The target is a STAS domain-containing protein. The site is a mostly helical patch of its surface, with nonpolar side chains set among polar and charged ones, and a 63-residue minibinder faces it with its second and third helices. Every structure and every verdict on binding here comes from computation, and none from experiment.

The target's sequence is: MRASLQVSTQVGPGQAVLRLAGDCDEDTEQSLGESLTKVLAQAPPVLEIDLSGLNFGDSSLLHALLRALRAQESRQGRLVLRGPLSSRVRQLFRQSGTMGVFEDCLEEGGNDGSRRSGTTRSAGGSDVGEVAES

The binder starts as: SEEEEIKEMMKLMEKEAKKFPKNEAINAQYKQFKELVKKGKASLKKLRRYYEIMLELVEMASN

Predicted structure:
Amino acid sequence: MRASLQVSTQVGPGQAVLRLAGDCDEDTEQSLGESLTKVLAQAPPVLEIDLSGLNFGDSSLLHALLRALRAQESRQGRLVLRGPLSSRVRQLFRQSGTMGVFEDCLEEGGNDGSRRSGTTRSAGGSDVGEVAES
Amino acid sequence: SEEEEIKEMMKLMEKEAKKFPKNEAINAQYKQFKELVKKGKASLKKLRRYYEIMLELVEMASN
Repeated sequence: MRASLQVSTQVGPGQAVLRLAGDCDEDTEQSLGESLTKVLAQAPPVLEIDLSGLNFGDSSLLHALLRALRAQESRQGRLVLRGPLSSRVRQLFRQSGTMGVFEDCLEEGGNDGSRRSGTTRSAGGSDVGEVAES
Repeated sequence: SEEEEIKEMMKLMEKEAKKFPKNEAINAQYKQFKELVKKGKASLKKLRRYYEIMLELVEMASN
């Protein structure tokens, strides 16, 4: 069974959100790329890409995320990558050497009350959070 | 040919990696590309992906 990726977009005042769920691989590259191009054309001041629903990603995911980052930086917009990341996506970033590239835009705190992120201020966040989401 | 395209990508990636010897992401793409070529199992499409990713990273590092 090839990966099934669901891509949804929400555009609001000052922000666009692109939600990814499932598996991202080369078979889903075109679909993801088209959705991303569409959202970026709207020049949102903030683009959030919600990765919390991804179970897997490969180099096609990296390419899309880099496109988004470059586009936002070139227009002085912000990119937010919403976690928590699955262990496989985190490993993708680590093995590709891109963890440092995305670290400043990655927000892994629980979507809510953990505003201190005090426990997640370290790279990788707490073990407890990552395991719970598998 | 595929073989010539792969050789050209590798030459260009090596050139760019030397310009950014301390950039972990850039050098990881080059290293992984070389490993995939050596193993001989990766499709040209996959190899192009690593090349394109490296070019994106190089452009970011240049600005």

Each variant is compared with the baseline, meaning the best design up to that point.

What happens when Glu24, on the binder's second helix, is changed to Phe? Predicted affinity decreases. Glu24 rests against the target's Gly97, whereas the variant cannot be placed on the target with any confidence. A rigid ring may be hard to fit against this loop, but without a reliable structure that is only an inference.

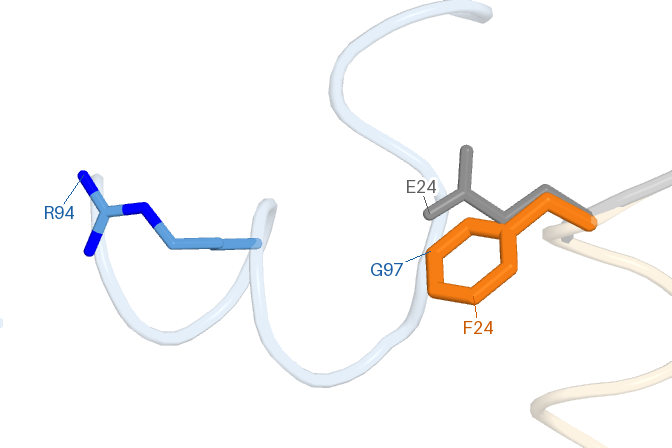
Glu24 to Phe is laid onto the earlier design's pose near target Arg94 and Gly97, with the old side chain gray, the new one orange and the target's residues blue. Here and below, any dashes link polar atoms that lie close in one sampled model; some don't hold up in repeat predictions, and the text doesn't count them.

How does Ile53 to Val, on the binder's third helix, fare? It is predicted to boost binding, and becomes the baseline. Isoleucine lies against the target's Ser59, His63 and Leu66. Valine, one carbon shorter, touches Leu62 and His63, and the binder's Glu56 now reaches His63 too. The smaller side chain plausibly lets the helix settle more snugly.

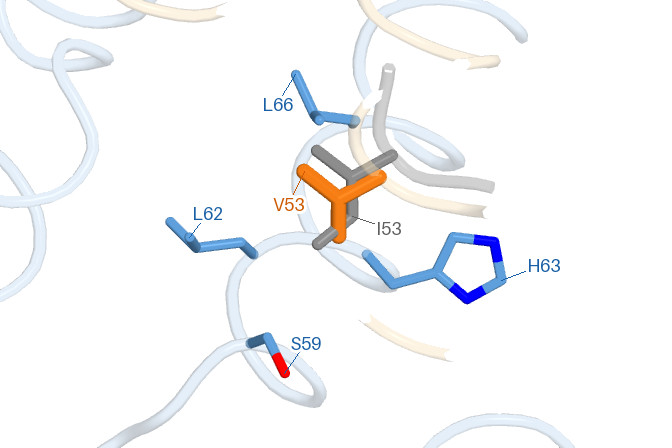
Ile53 to Val is shown with target Ser59, Leu62, His63 and Leu66.

And one turn along that helix, with Glu56 to Leu? Predicted affinity increases greatly, so the swap is kept. Glutamate has a hydrogen bond to the target's His63 and a salt bridge to Arg70, and leans on both as well as Leu66. Leucine keeps the packing without the polar bonds, while the binder's Glu59 loses its packing against Arg70. Covering Leu66 and the carbon stem of Arg70 with a nonpolar group is probably worth more than those bonds, since a charge must shed water to sit there.

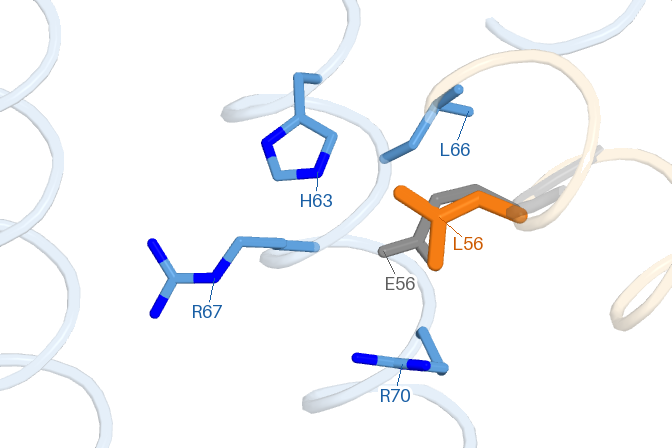
Glu56 to Leu is shown with target His63, Leu66, Arg67 and Arg70.

Back on the second helix, what does Ala25 to Ile do? This variant scores far below the baseline. Ala25 nestles against the target's Gly97 and Thr98, close enough for a backbone-to-backbone hydrogen bond with Gly97. With isoleucine, no trustworthy binding pose emerges. So close an approach seems to leave little room beyond a methyl group.

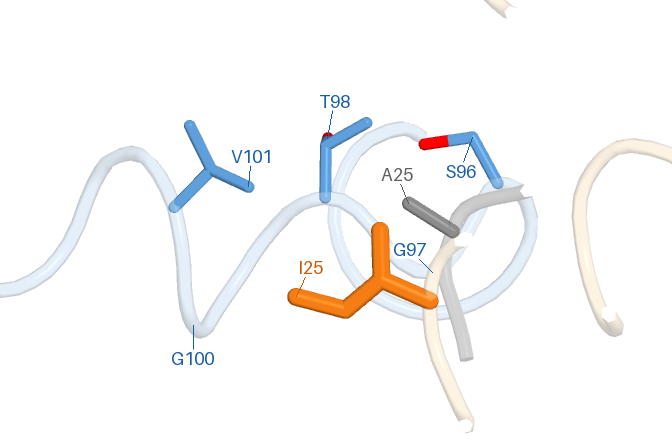
Ala25 to Ile is shown with target Ser96, Gly97, Thr98 and Val101.

Next door, what about Glu24 to Met? Predicted affinity is essentially unchanged, and Glu24 stays. Methionine only grazes the target's Ser96 and Gly97, where glutamate sits against Gly97, and the binder's Lys45 gains a hydrogen bond to the backbone of target Glu26. A similarly long, flexible side chain apparently serves here without a charge.

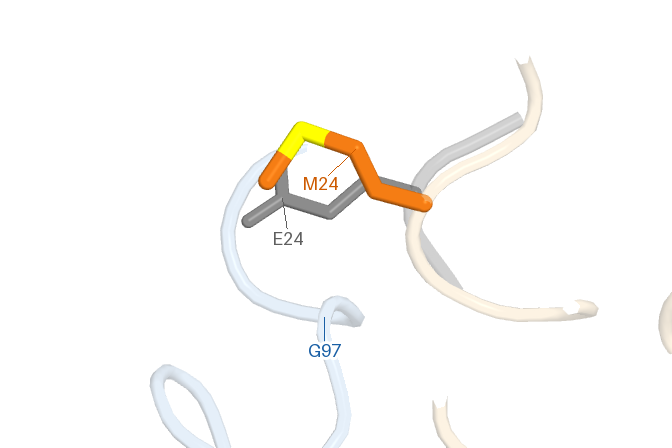
Glu24 to Met is shown with target Gly97.

Suppose the binder's third helix takes Val53 to Tyr? Predicted affinity decreases sharply. Valine tucks against the target's Leu62 and His63, but the tyrosine variant finds no dependable position on the target. With valine also outscoring isoleucine, the likely reading is a tight space that an aromatic ring overfills.

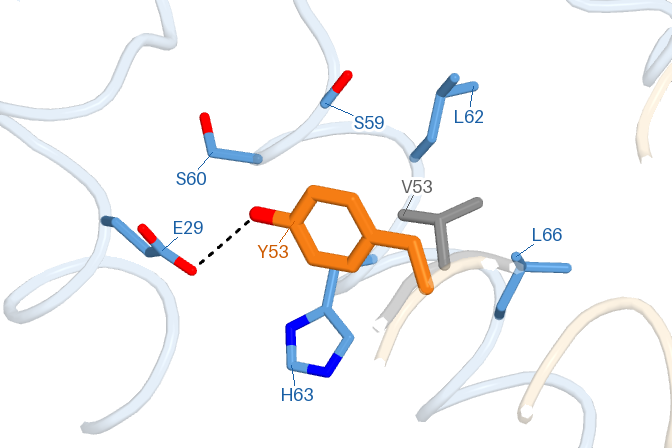
Val53 to Tyr is shown with target Ser59, Leu62, His63 and Leu66.

Where does Gln32 to Tyr, on the second helix, leave the design? It scores below the baseline. The glutamine hydrogen bonds to the backbone of the target's Gln95, a residue that tyrosine merely brushes. The binder's Glu24 also loses its contact with target Gly97. The ring seems to give up a polar link without finding a surface to lie on.

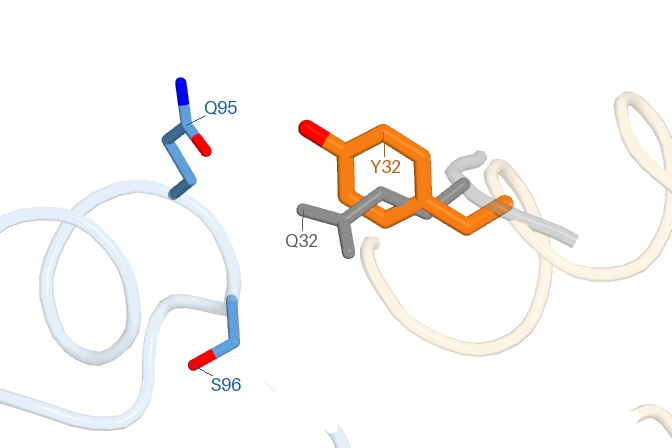
Gln32 to Tyr is shown with target Gln95 and Ser96.

What follows from Leu57 to Ile, on the third helix? The variant scores about level with the baseline and is not kept. Both isomers lie against the target's Leu66, and the binder's Val53 picks up a contact with it as well. Nonpolar bulk may matter more here than where the side chain branches.

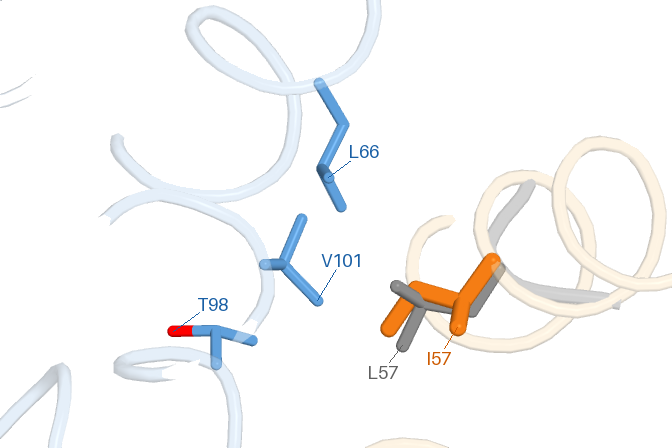
Leu57 to Ile is shown with target Leu66, Thr98 and Val101.

And Lys45 to Leu, near the start of the same helix? Predicted affinity hardly moves, so lysine remains. Leucine makes fuller contact with the target's Glu26 than the lysine's glancing touch, and the binder's Arg49 gains packing against target Glu29. Those additions may be offset by removing a positive charge near acidic residues.

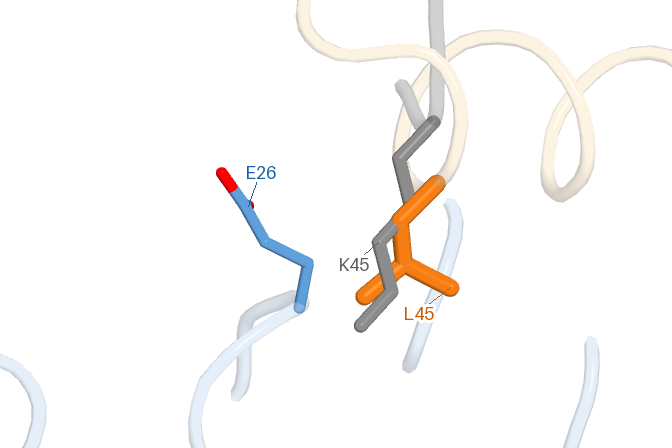
Lys45 to Leu is shown with target Glu26.

What is the effect of Leu56 to Asp in the binder? It is predicted to diminish binding greatly. Aspartate still touches the target's Leu66 and Arg70 and forms a salt bridge with the arginine, but loses leucine's contact with His63. The binder's Glu59 trades its own bridge to Arg70 for simple packing, and Lys45 gains a hydrogen bond to the backbone of target Glu26. Both acids score far below leucine at position 56, which suggests that nonpolar cover counts for more than charge pairing.

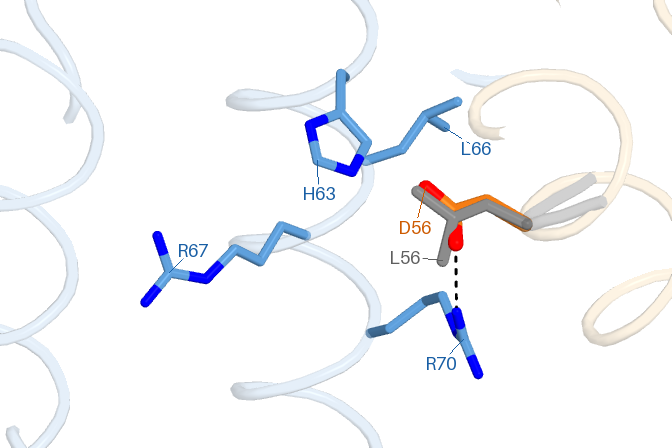
Leu56 to Asp is shown with target His63, Leu66, Arg67 and Arg70.

One turn earlier, how does Glu52 to Val compare? Predicted affinity decreases steeply. Valine actually packs against the target's His63, which glutamate only skims, so the contacts do not explain the result. Valine's weaker tendency to form helix, or the loss of a charged surface residue, could contribute.

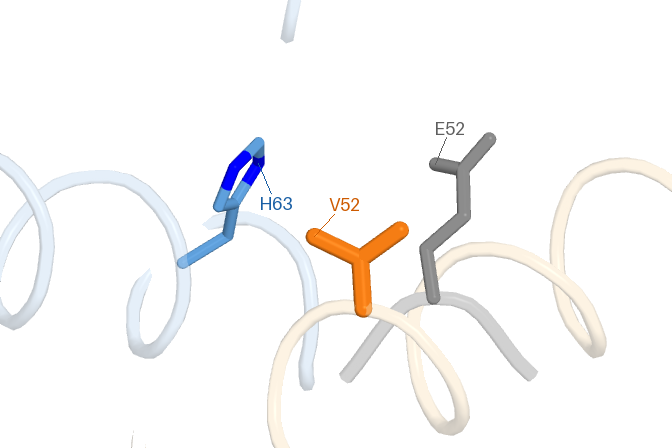
Glu52 to Val is shown with target His63.

What does the second helix make of Glu24 to Ser? The variant scores below the baseline. Glutamate reaches the target's Gly97, while serine holds no lasting contact with the target. Taken with the methionine and phenylalanine variants, this suggests that the position suits a side chain with both length and flexibility.

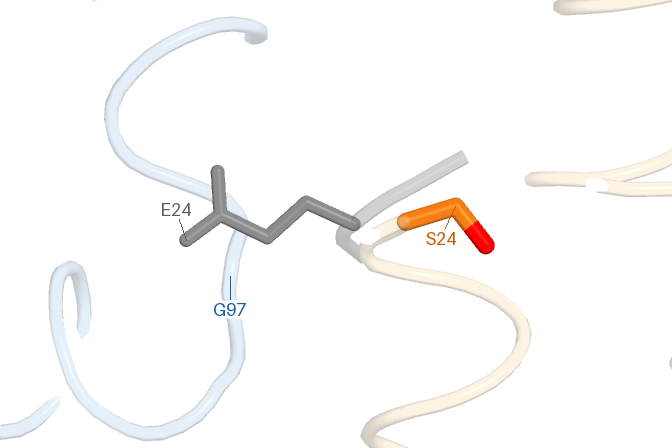
Glu24 to Ser is shown with target Gly97.

And its neighbor, with Ala25 to His? Predicted affinity decreases by a wide margin. Alanine's close fit against the target's Gly97 and Thr98, backbone hydrogen bond included, gives way to a complex that cannot be modelled reliably. Polar histidine and nonpolar isoleucine fare alike, pointing to size as the probable cause.

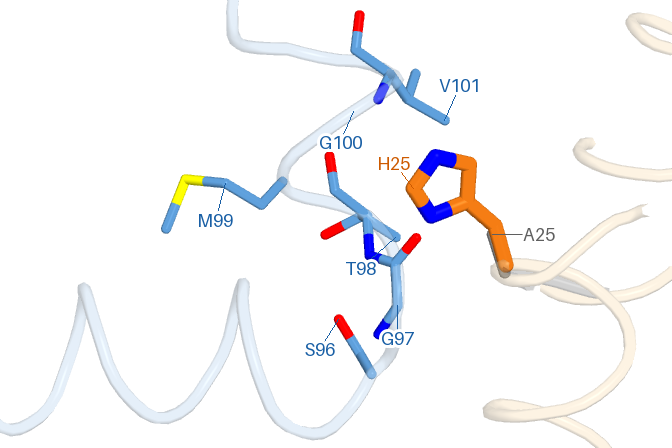
Ala25 to His is laid onto the earlier design's pose near target Ser96, Gly97, Thr98 and Met99.

How about Tyr50 to Val, on the third helix? This variant scores above the baseline and replaces it. Tyrosine presses on the target's Ser59, and valine scarcely reaches it. Meanwhile the binder's Val53 comes onto Ser59, and Lys45 gains a salt bridge to target Glu29 and a hydrogen bond to the backbone of Glu26. The binder's Gln32 loses its bond to target Gln95. Removing the ring may let the helix reseat, so that the benefit comes through neighboring residues.

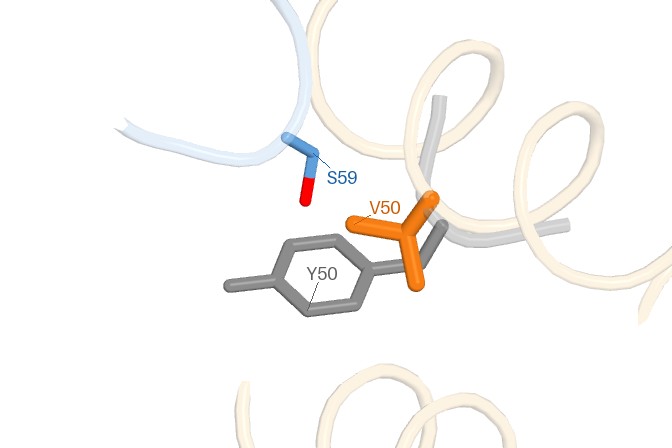
Tyr50 to Val is shown with target Ser59.

Beside it, what comes of Arg49 to Ile? Predicted affinity increases, and this swap is carried forward. Arginine forms a salt bridge with the target's Glu29 and a hydrogen bond with His63, and lies along Ser59, Ser60 and His63. Isoleucine instead sits against Glu26, Glu29 and Ser59. The binder's Glu52 now packs on target His63, while Lys45 loses its bridge to Glu29, Leu56 its contact with His63 and Met60 its contact with Arg70. A compact nonpolar group may fit better against the carbon stems of the glutamates, though so many shifts make the cause hard to isolate.

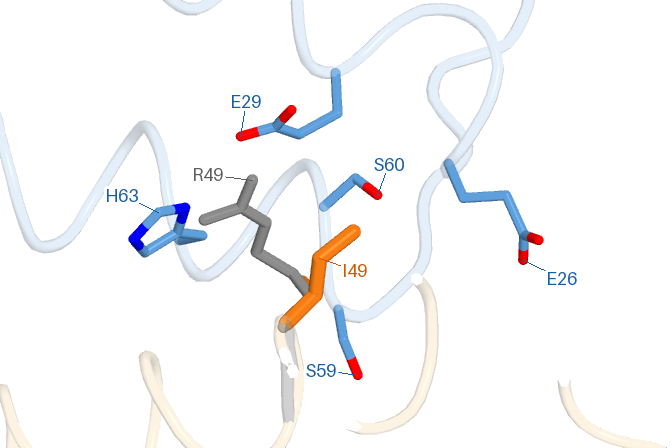
Arg49 to Ile is shown with the old binder laid onto the new pose, beside target Glu26, Glu29, Ser59, Ser60 and His63.

Toward the end of the third helix, what does Met60 to Leu bring? There is no clear change in predicted affinity, and methionine stays. Either side chain meets the target's Leu69, and the binder's Glu59 regains packing against target Arg70. The two nonpolar residues appear to do the same job.

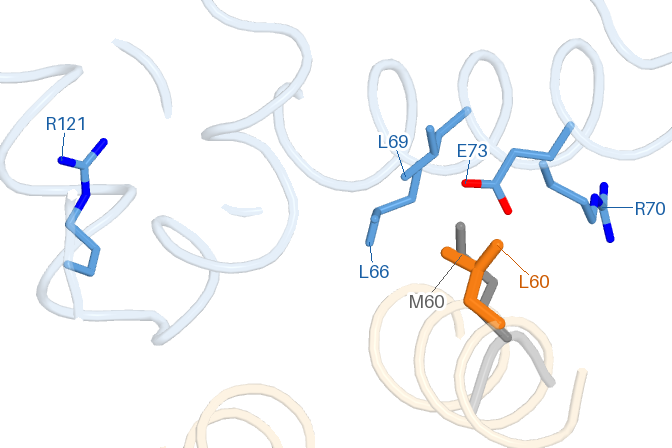
Met60 to Leu is shown with target Leu66, Leu69, Arg70 and Glu73.

On the second helix, where does Ala28 to Leu land? It scores on a par with the baseline, which keeps its alanine. Both residues touch the target's Ser96. The binder's Lys46 gains contact with target Glu26, while Ala25 loses contact with target Thr98. There seems to be room for the extra bulk, but little to gain from it.

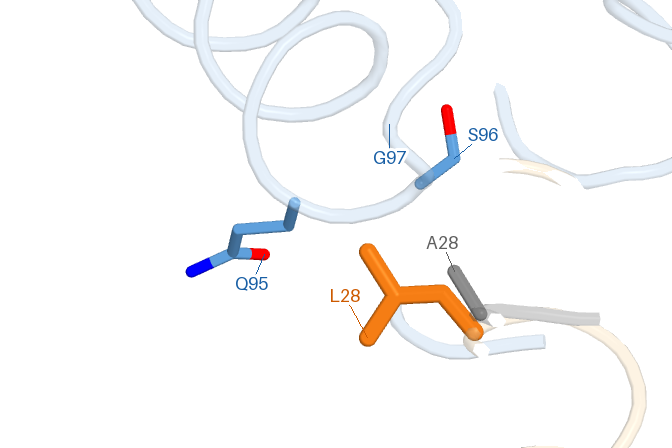
Ala28 to Leu is shown with target Gln95, Ser96 and Gly97.

What happens with Glu52 to Leu on the third helix? The swap is predicted to diminish binding. Glutamate and leucine both lie against the target's His63, so the contacts offer no explanation. Leucine forms helices readily, so helix preference alone cannot account for both swaps at this position. The glutamate's polarity or charge may be useful.

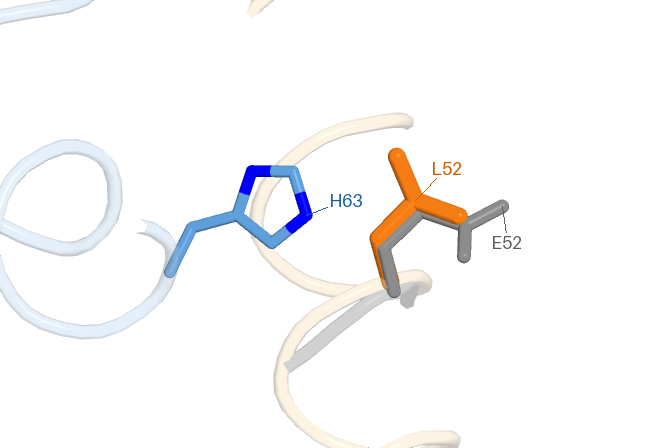
Glu52 to Leu is shown with target His63.

The best design therefore combines Ile53 to Val, Glu56 to Leu, Tyr50 to Val and Arg49 to Ile. It scores far above the starting design, and its interface is predicted with confidence.

Its sequence is: SEEEEIKEMMKLMEKEAKKFPKNEAINAQYKQFKELVKKGKASLKKLRIVYEVMLLLVEMASN

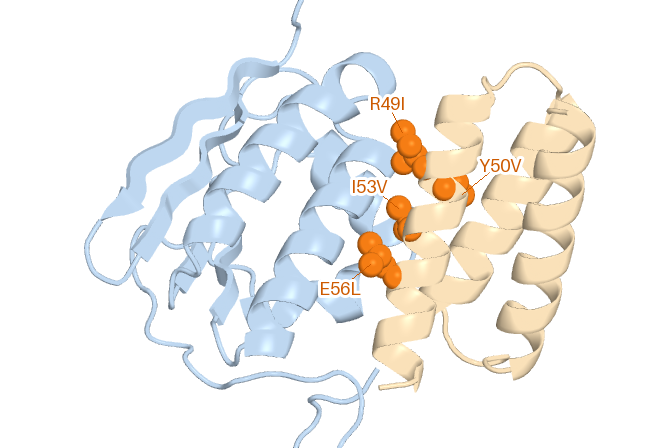
The final complex is shown with the target pale blue, the binder pale orange and the side chains that differ from the start as orange spheres.

What, then, does this target want from a binder? The predictions favor a third helix with modestly sized nonpolar side chains: Ile49 against the target's Glu26, Glu29 and Ser59, Val53 against Ser59, Leu62 and His63, and Leu56 against Leu66, Arg67 and Arg70. Valine is preferred to tyrosine at position 50. Leucine or isoleucine at 57 covers target Leu66, and methionine or leucine at 60 covers Leu69. Charged residues flank this strip in the model, with the binder's Lys45 at target Glu26, Lys46 paired with Asp58, Glu52 beside His63 and Glu59 paired with Arg70.

On the second helix, the predictions favor alanine at 25 against the target's Gly97 and Thr98, a long, flexible residue at 24, and glutamine over tyrosine at 32, with Gln29 hydrogen bonding to the backbone of target Ser96. They weigh against bulk at 25, aromatic rings at 24 and 53, serine at 24, valine or leucine at 52, and an acid at 56, even one that makes a salt bridge.